# Side-chain changes in a nanobody against a MIP18 family-like protein

The target is a MIP18 family-like domain-containing protein from the TACK group.

Target sequence: MKNVEERVLAALKKVLDPELGVNVVDLGLLRGIEISEGPIIKIKMTLTTPGCPMGFFILGMAKKKVEEEVKEAKEVSVKLVLDPPWTPLDLTEEGRRILKERLNYDPVELYLKRYGPKKEG

Starting nanobody, numbered sequentially along the chain: EVQLVESGGGLVQPGRSLTLSCAASGFTISDYAVGWYRQAPGKQRELVAAIFRDDTIYADSVKGRFTISRDNAKNSIYLQMNSLRPEDTALYYCAASKSALGLGHYWGQGTQVTVSS

Co-folded model of the target and the binder:
């Protein structure tokens, strides 16, 4: 079980957004990994923008990559979880660093300026 | 101007086929992940099929019956729908996006497919 979970996580880190070059874990798309006997692997993931075709493709690539890397798995499933909604705060520090370089602005800083705690005065 | 325009919807009997088309203008479709979505009355919009480069994804409910394809020269994608069932009745939308962050994310207006005897 411990080895399987580590291998699942490693597989997910190989799944990249094709435009941004950031893996799905660093994009903050991973919401949970549940492993039960079989092993049966259930992965909870979210999307940055619901209804985005590329996002669904990335979820499909995640399932496929885990199936390739954990061949003993009896079943691999990816469940879409949209609540709570994704925000830039879900990015890992590595994801934030890569996106800052690629976008030429810091998505977390911009999000906090718009929706974060306000200063009084 | 950026547009996605769906066509090919209609009223058909169960067991028959339809081909939907989605023509893109204002951007190059080959750089995008492109998908077909559908929304039946009272239901949430759901992915039907998507294509990106050489990879395709299908909803379980349509596997083996529907085929997505792309013609880059015509800047279009298609959905071949075979063995249609009443539960396939929905408004079908084409959508395109470049990244998981929704960069260059576009929707069409939709085309109605009704499967009824």
């Amino acid at each position: 079980m411990k080895n399987v979970e580590e291998r699942v996580l490693a597989a997910l880190k190989k799944v990249l957004d094709p435009e941004l070059g950031v893996n799905v874990v660093d994009l903050g798309l991973l919401r949970g990994i549940e492993i039960s006997e079989g092993p049966i692997i259930k992965i909870k993931m979210t999307l940055t923008t619901p209804g985005c075709p590329m996002g669904f493709f990335i979820l499909g690539m995640a399932k496929k990559k885990v199936e390739e890397e954990v061949k003993e798995a009896k079943e691999v499933s990816v469940k879409l979880v949209l609540d709570p909604p994704w925000t830039p705060l879900d990015l890992t520090e590595e994801g934030r660093r890569i996106l800052k370089e690629r976008l030429n602005y810091d998505p977390v800083e911009l999000y906090l300026k718009r929706y974060g705690p306000k200063k009084e005065g | 101007e950026v547009q996605l325009v769906e066509s090919g919807g209609g009223l058909v009997q169960p067991g028959r086929s339809l081909t939907l088309s989605c023509a893109a203008s204002g951007f190059t479709i080959s750089d995008y992940a492109v998908g077909w979505y559908r929304q039946a009355p009272g239901k949430q919009r759901e992915l039907v099929a998507a294509i990106f480069r050489d990879d395709t994804i299908y909803a379980d409910s349509v596997k083996g019956r529907f085929t997505i394809s792309r013609d880059n020269a015509k800047n279009s994608i298609y959905l071949q729908m075979n063995s249609l069932r009443p539960e396939d009745t929905a408004l079908y939308y084409c959508a395109a996006s470049k990244s998981a962050l929704g960069l260059g994310h576009y929707w069409g207006q939709g085309t109605q497919v009704t499967v009824s005897s």

All structures and binding effects described here are computed, not measured.

## Phe52Trp/Ser99Leu

The Phe52Trp/Ser99Leu variant is far inferior by the score to the starting nanobody, which remains the template. There, Phe52 in CDR2 rests against target Pro18, Met54 and Phe57, and Ser99 in CDR3 meets target Glu19 and Leu20. Both replacements add bulk and may crowd these sites, but the variant has no reliable binding geometry to show this.

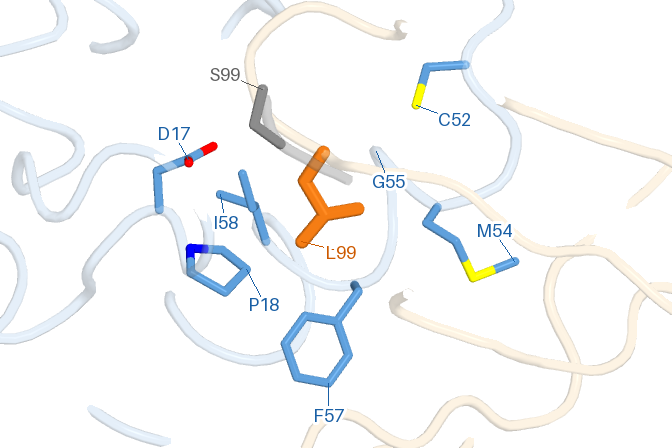
Ser99Leu near target Asp17, Pro18 and Met54, with the old side chain in gray, the new one in orange and target residues in blue. Only one of the repeated predictions is pictured each time, with dashes for its possible hydrogen bonds; the description keeps to bonds found in a majority of the models.

## Phe52Leu

Phe52Leu leaves the score about level, and the template is kept. Leucine still reaches target Pro18 and Phe57 but loses Met54. Elsewhere, binder Tyr37 gains a hydrogen bond to the target backbone while binder Ser97 loses one. A smaller hydrophobic side chain apparently suffices at position 52.

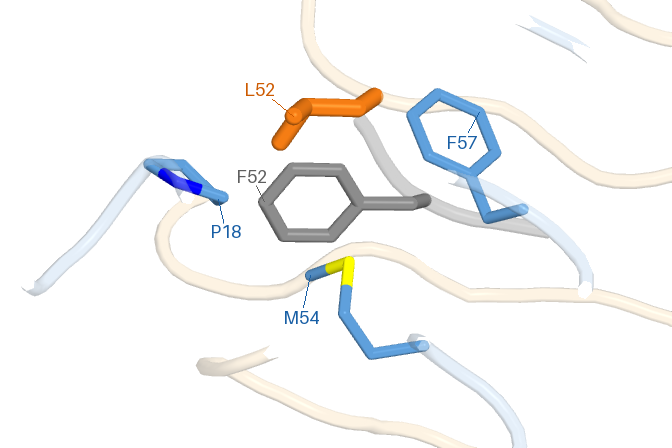
Phe52Leu beside target Pro18, Met54 and Phe57.

## Ala33Trp/His105Thr

Ala33Trp/His105Thr is expected to hurt binding severely. In the template, Ala33 in CDR1 lies against target Pro53 and Met54, while His105 in CDR3 hydrogen-bonds to the backbone of target Gly51. The variant cannot be placed with confidence. An indole may not fit where a methyl group already makes contact, although the two effects cannot be separated.

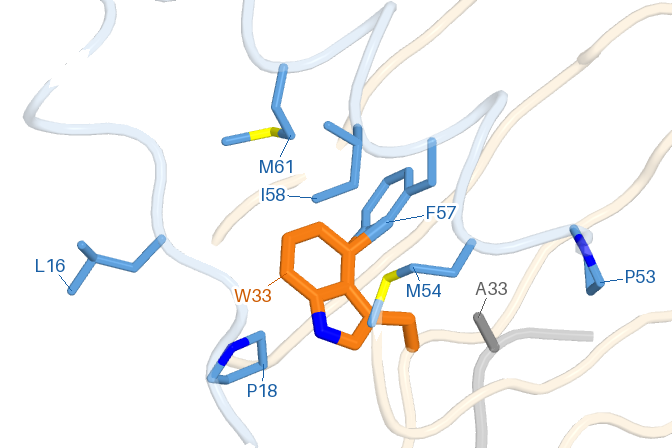
Ala33Trp amid target Pro53, Met54, Phe57 and Ile58.

## Ser99Gly

By the score, Ser99Gly is inferior to the template. Serine's packing against target Glu19 and Leu20 gives way to glancing contacts, and binder Phe52 loses target Met54. Position 99 seems to benefit from having a side chain, and glycine may also loosen CDR3.

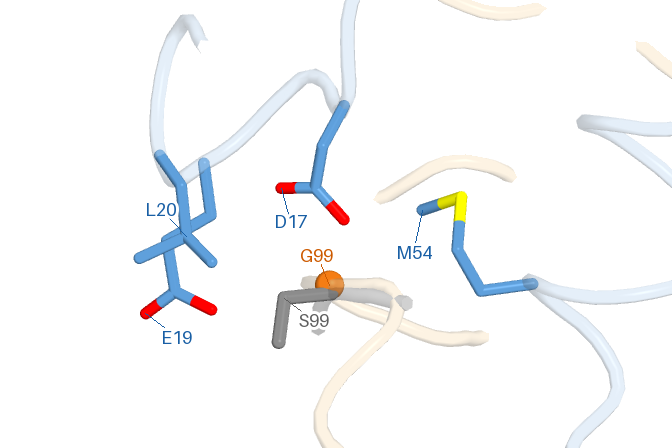
Ser99Gly with target Asp17, Glu19, Leu20 and Met54.

## Ile51Lys/Ser97Leu

The variant carrying Ile51Lys/Ser97Leu is greatly inferior by the score. Ile51 in CDR2 has no steady partner on the target, whereas Ser97 in CDR3 hydrogen-bonds to the backbone of target Met54. A leucine side chain cannot supply that bond. This is a plausible cause, but no dependable complex emerges, and the lysine may contribute.

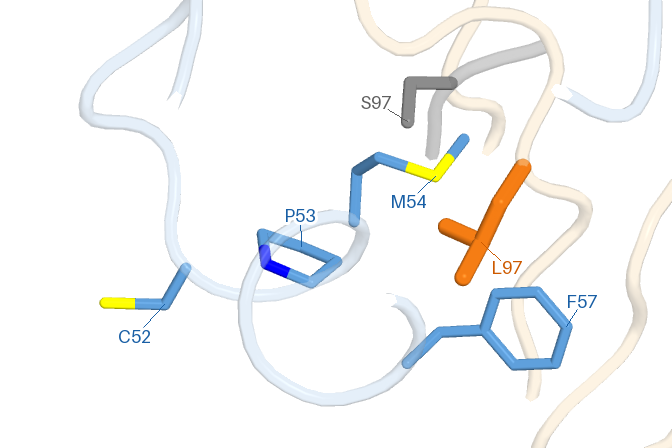
Ser97Leu near target Cys52, Pro53, Met54 and Phe57.

## Ser97Val/Gly102Trp

Together, Ser97Val/Gly102Trp are expected to hurt badly. Valine removes the hydroxyl that bonds to target Met54, and tryptophan replaces a CDR3 glycine that just grazes target Thr48, Thr49 and Cys52. Either could disturb the fit of the loop, and the variant's placement is uncertain.

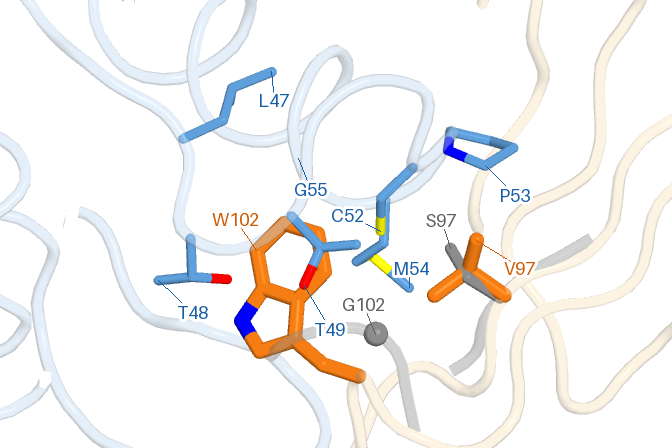
Ser97Val/Gly102Trp overlaid on the template's pose, near target Thr48, Thr49, Cys52 and Met54.

## Val34Leu/Ala50Arg

The score puts Val34Leu/Ala50Arg far below the template. Val34 in CDR1 only brushes target Pro53, and Ala50 in CDR2 makes no consistent contact, so lost contacts do not explain the result. Larger side chains might disturb the nanobody's own packing or obstruct the target, but there is no trustworthy pose to inspect.

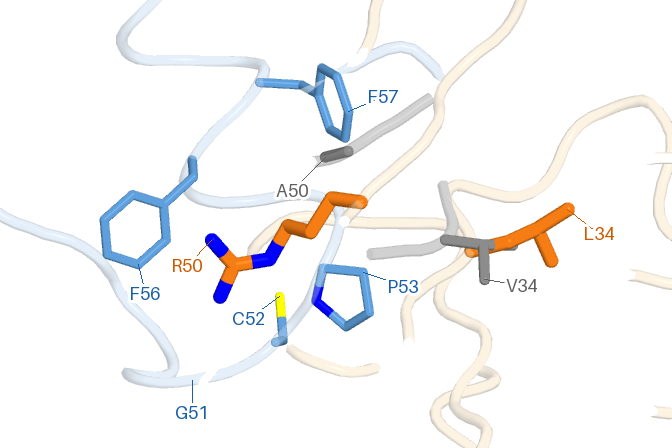
Val34Leu/Ala50Arg with target Pro53, Phe56 and Phe57.

## Ala50Trp/Thr56Val

Ala50Trp/Thr56Val is expected to hurt. Neither CDR2 residue does much at the template's interface: Ala50 has no steady contact, and Thr56 skims target Phe57. The variant finds no well-defined orientation. Limited room at position 50 would fit both the tryptophan and arginine results, though each comes with a second change.

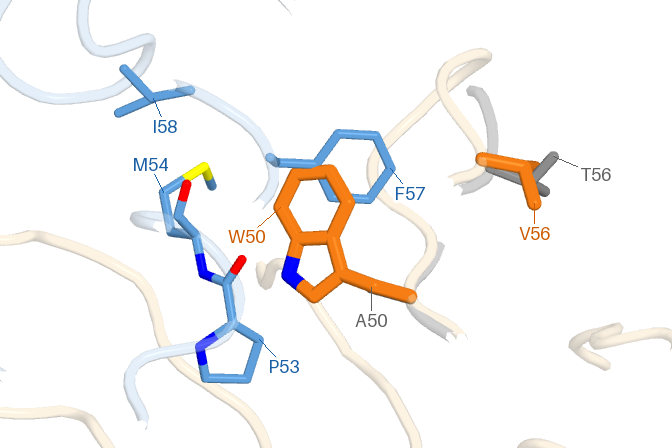
Ala50Trp/Thr56Val superimposed on the template's pose, beside target Pro53, Met54 and Phe57.

## Ala33Phe/Ala100Tyr

With Ala33Phe/Ala100Tyr, the design is far inferior by the score. In the template, Ala33 contacts target Pro53 and Met54, and the backbone of Ala100 in CDR3 hydrogen-bonds to target Asp17 and Thr48. Backbone bonds require a close approach, which an aromatic ring at either site might prevent. No convincing pose is obtained.

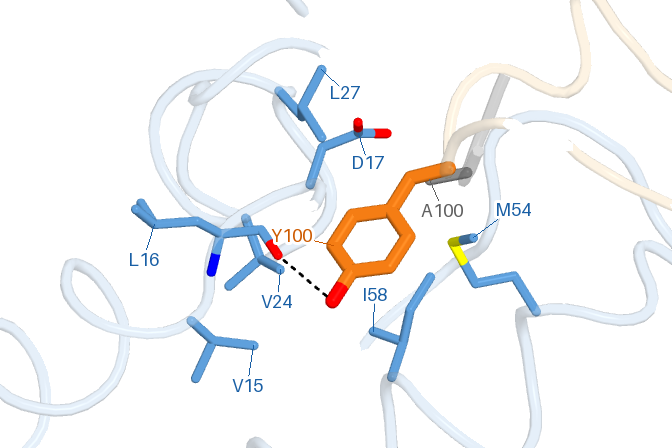
Ala100Tyr among target Asp17, Val24, Leu27 and Ile58.

## Ile57Thr/Leu103Arg

Ile57Thr/Leu103Arg is expected to make little difference and is not carried forward. In CDR3, arginine replaces a marginal contact with target Leu20 by a salt bridge to target Glu19 and packing against the target's own Leu103. In CDR2, threonine gives up isoleucine's firm contact with target Phe57, and binder Leu101 also loses target Trp86. The gains and losses may cancel.

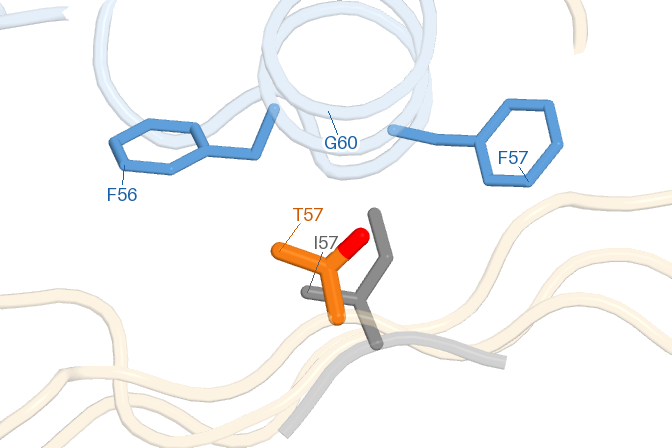
Ile57Thr next to target Phe56, Phe57 and Gly60.

## Asp55Tyr/Ala100Pro

Predicted binding suffers greatly with Asp55Tyr/Ala100Pro. In the template, Asp55 in CDR2 lies against target Phe57, and Ala100 bonds to the target through its backbone. Proline lacks an amide hydrogen and restricts loop shape, making it a reasonable suspect. Without a reliable pose or a single-change variant, however, the blame cannot be assigned.

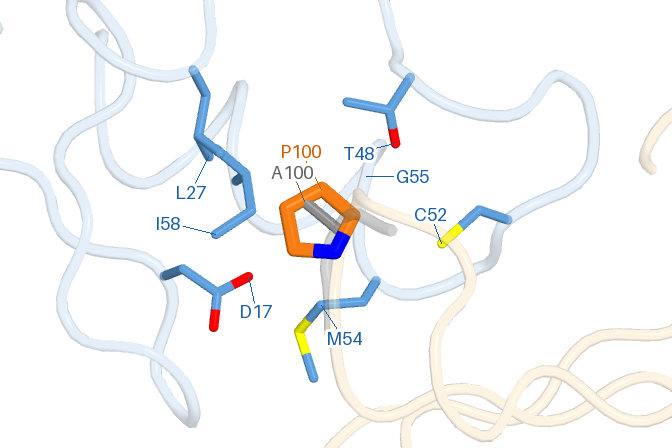
Ala100Pro near target Asp17, Leu27, Thr48 and Ile58.

## Ile57Leu/Ser99Val

Ile57Leu/Ser99Val is much inferior by the score. The original residues contact target Phe57 and target Glu19 and Leu20, respectively, while the new contacts cannot be established. Valine, like leucine before it, may suit position 99 poorly because it puts hydrocarbon beside a carboxylate. The altered branching at position 57 could matter too.

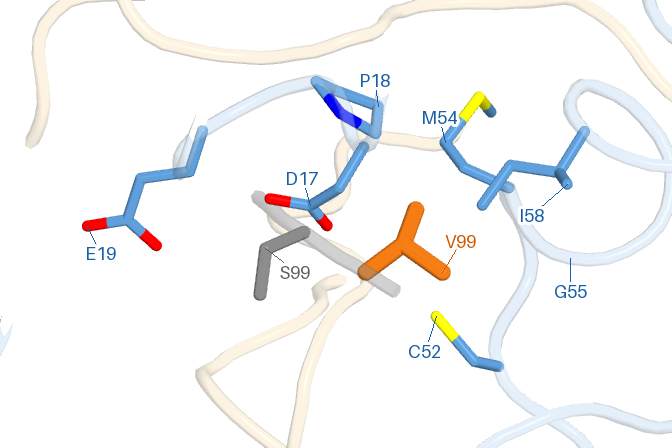
Ser99Val beside target Asp17, Pro18, Glu19 and Met54.

## Ser97Asn

Ser97Asn is roughly neutral by the score, so serine stays. Asparagine preserves the hydrogen bond to the backbone of target Met54 and adds packing against target Cys52 and Met54. The extra contacts bring no clear benefit, which suggests that the bond is what counts here.

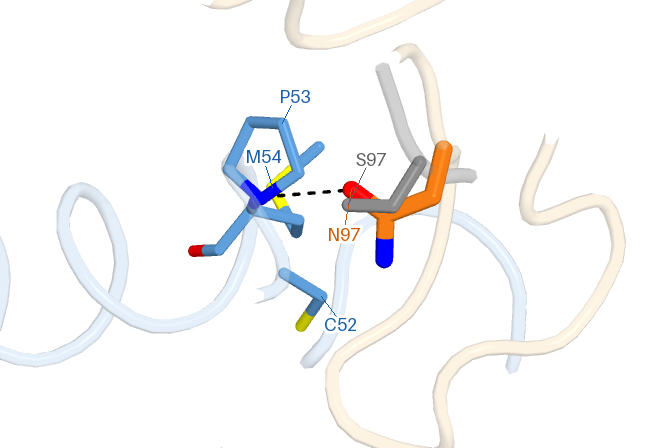
Ser97Asn with target Cys52, Pro53 and Met54.

## Ala33Trp/Ile51Met

Ala33Trp/Ile51Met is expected to hurt a great deal. Binder Ile51 makes no steady target contact, while Ala33 sits against target Pro53 and Met54. As with the other variants bearing an aromatic residue at position 33, no secure pose is found. The recurrence with different partner changes points to a lack of space.

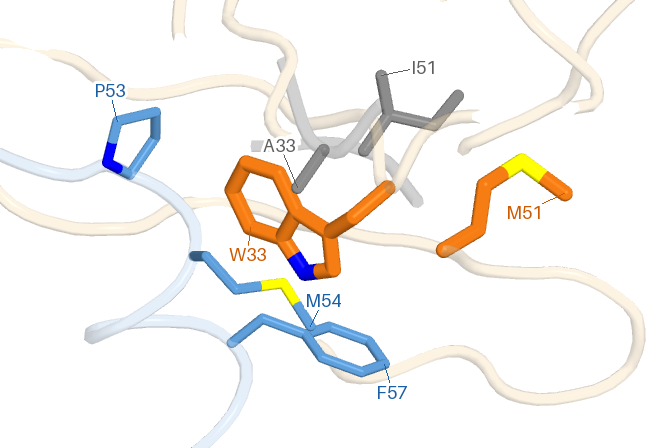
Ala33Trp/Ile51Met near target Pro53, Met54 and Phe57.

## Phe52Tyr/Ser99Asn

Phe52Tyr/Ser99Asn is superior by the score and becomes the template. Asn99 keeps serine's contacts with target Glu19 and Leu20 and adds a hydrogen bond to that glutamate, which binder Lys98 now also touches. Tyr52 retains target Met54 and Phe57 but loses Pro18. An amide donor suits a carboxylate and may explain the gain, although neither change is tested alone.

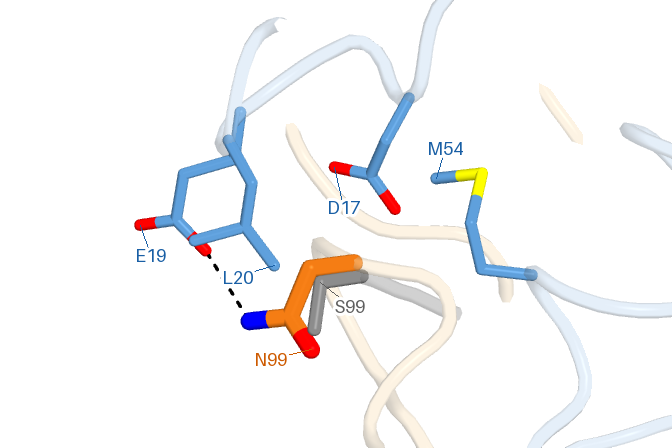
Ser99Asn alongside target Asp17, Glu19, Leu20 and Met54.

## Ala96Phe/Ser97Leu

Against the new template, Ala96Phe/Ser97Leu is far inferior by the score. Phenylalanine enlarges a CDR3 residue that scarcely reaches target Pro53, and leucine again removes the hydroxyl that bonds to target Met54. Crowding and the lost bond are both possible causes, and the modelled complex is too uncertain to distinguish them.

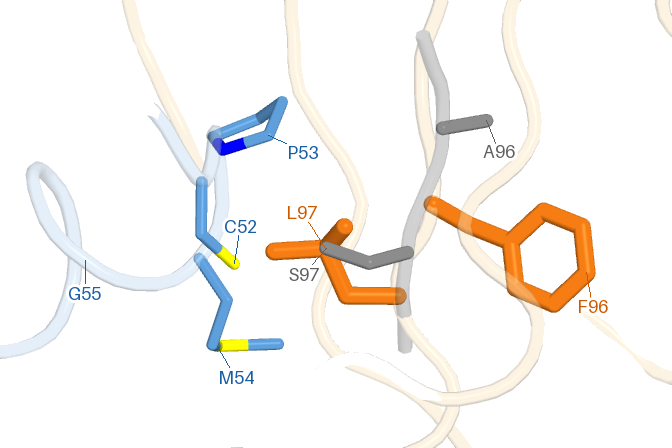
Ala96Phe/Ser97Leu by target Cys52, Pro53, Met54 and Gly55.

## Thr28Asp/Asp55Arg

Thr28Asp/Asp55Arg is expected to help, and both changes enter the template. Position 28 in CDR1 has no steady target contact before or after, and Arg55 lies against target Phe57 as aspartate did. The contacts therefore do not explain the gain. A cation generally suits an aromatic face better than a carboxylate does, but that reading is conjecture.

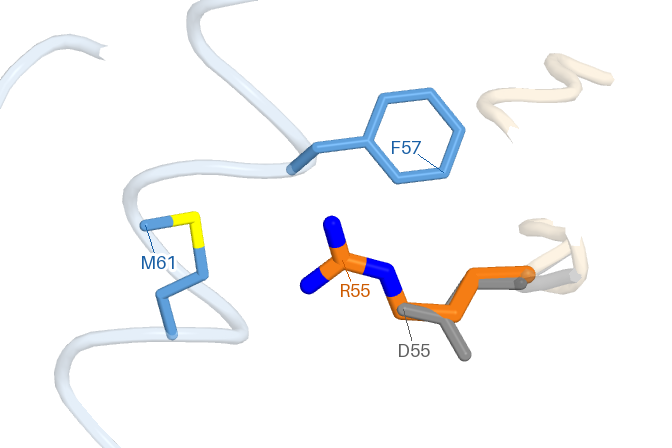
Asp55Arg with target Phe57 and Met61.

## His105Ala

By the score, His105Ala is superior, and it is adopted. In the current template, histidine only grazes target Gly51, and alanine has no steady contact at all. Elsewhere, binder Ser97, Ala100 and Leu103 gain packing against target Cys52, Ile58 and Leu20, respectively. Binder Ala100 and Leu101 lose their hydrogen bond and packing, respectively, with target Thr48, and Asn99 packs less against target Glu19. Removing the ring may let CDR3 settle more favorably.

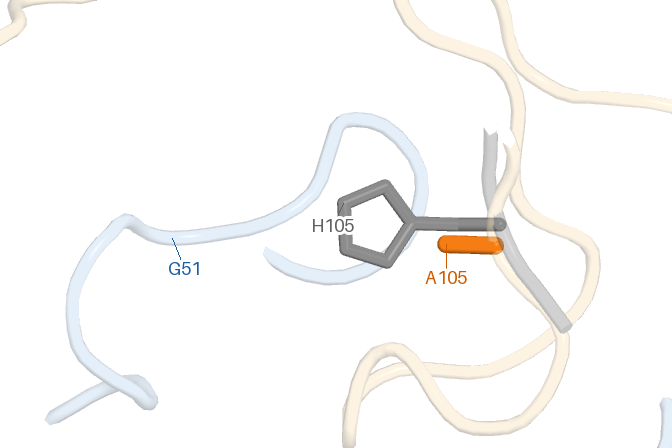
His105Ala near target Gly51.

## Ser97Ile

Ser97Ile is expected to hurt severely and is not kept. Isoleucine contacts target Cys52 and Pro53 but forfeits the hydrogen bond to target Met54. Although contacts with target Thr48 return, binder Tyr37 and Ala95 lose their packing against target Pro53, and binder Leu47 loses target Phe56. This isolated change supports the inference that position 97 needs a compact, hydrogen-bonding side chain.

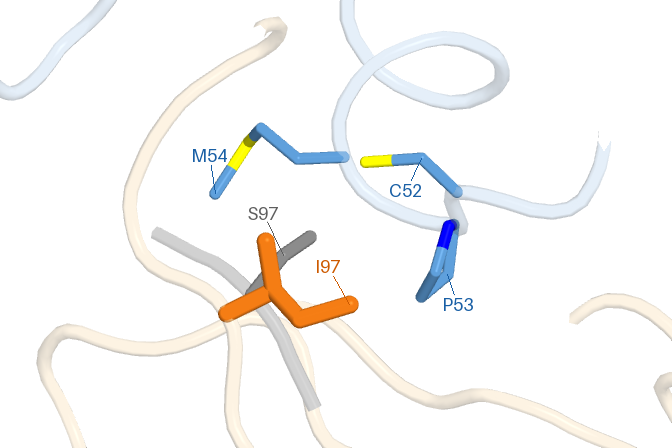
Ser97Ile beside target Cys52, Pro53 and Met54.

## The resulting design

The best design carries Thr28Asp/Phe52Tyr/Asp55Arg/Ser99Asn/His105Ala. It is far superior to the starting nanobody by the score, and its interface is predicted with confidence.

Final sequence: EVQLVESGGGLVQPGRSLTLSCAASGFDISDYAVGWYRQAPGKQRELVAAIYRDRTIYADSVKGRFTISRDNAKNSIYLQMNSLRPEDTALYYCAASKNALGLGAYWGQGTQVTVSS

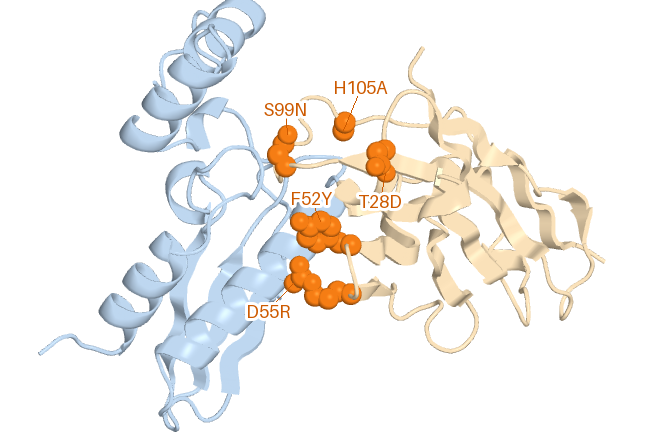
The whole final complex, with the target in pale blue, the binder in pale orange and the side chains that differ from the start as orange spheres.

## What the target wants from a binder

The predictions favor close packing over target Pro53, Met54, Phe56 and Phe57. Binder Ala33, Ala50, Tyr52, Arg55, Ile57 and Ala95 provide it, together with framework Leu47 and Tyr37, the latter also hydrogen-bonding to the backbone of target Gly51. Position 52 accepts leucine, phenylalanine or tyrosine, and the evidence for Arg55 comes only in combination with Asp28.

In CDR3, they favor compact polar side chains: serine or asparagine at 97 for the backbone of target Met54, and asparagine at 99, tested alongside Tyr52, for target Glu19. The backbone of binder Ala100 bonds to target Asp17, while binder Leu101 covers target Leu20, Leu27 and Trp86. Alanine is preferred to histidine at 105.

The clearest things to avoid in the binder are a hydrophobic side chain at 97 and glycine at 99. On the weaker evidence of paired changes, the predictions also disfavor aromatics at 33, large residues at 50, leucine or valine at 99, and tyrosine or proline at 100.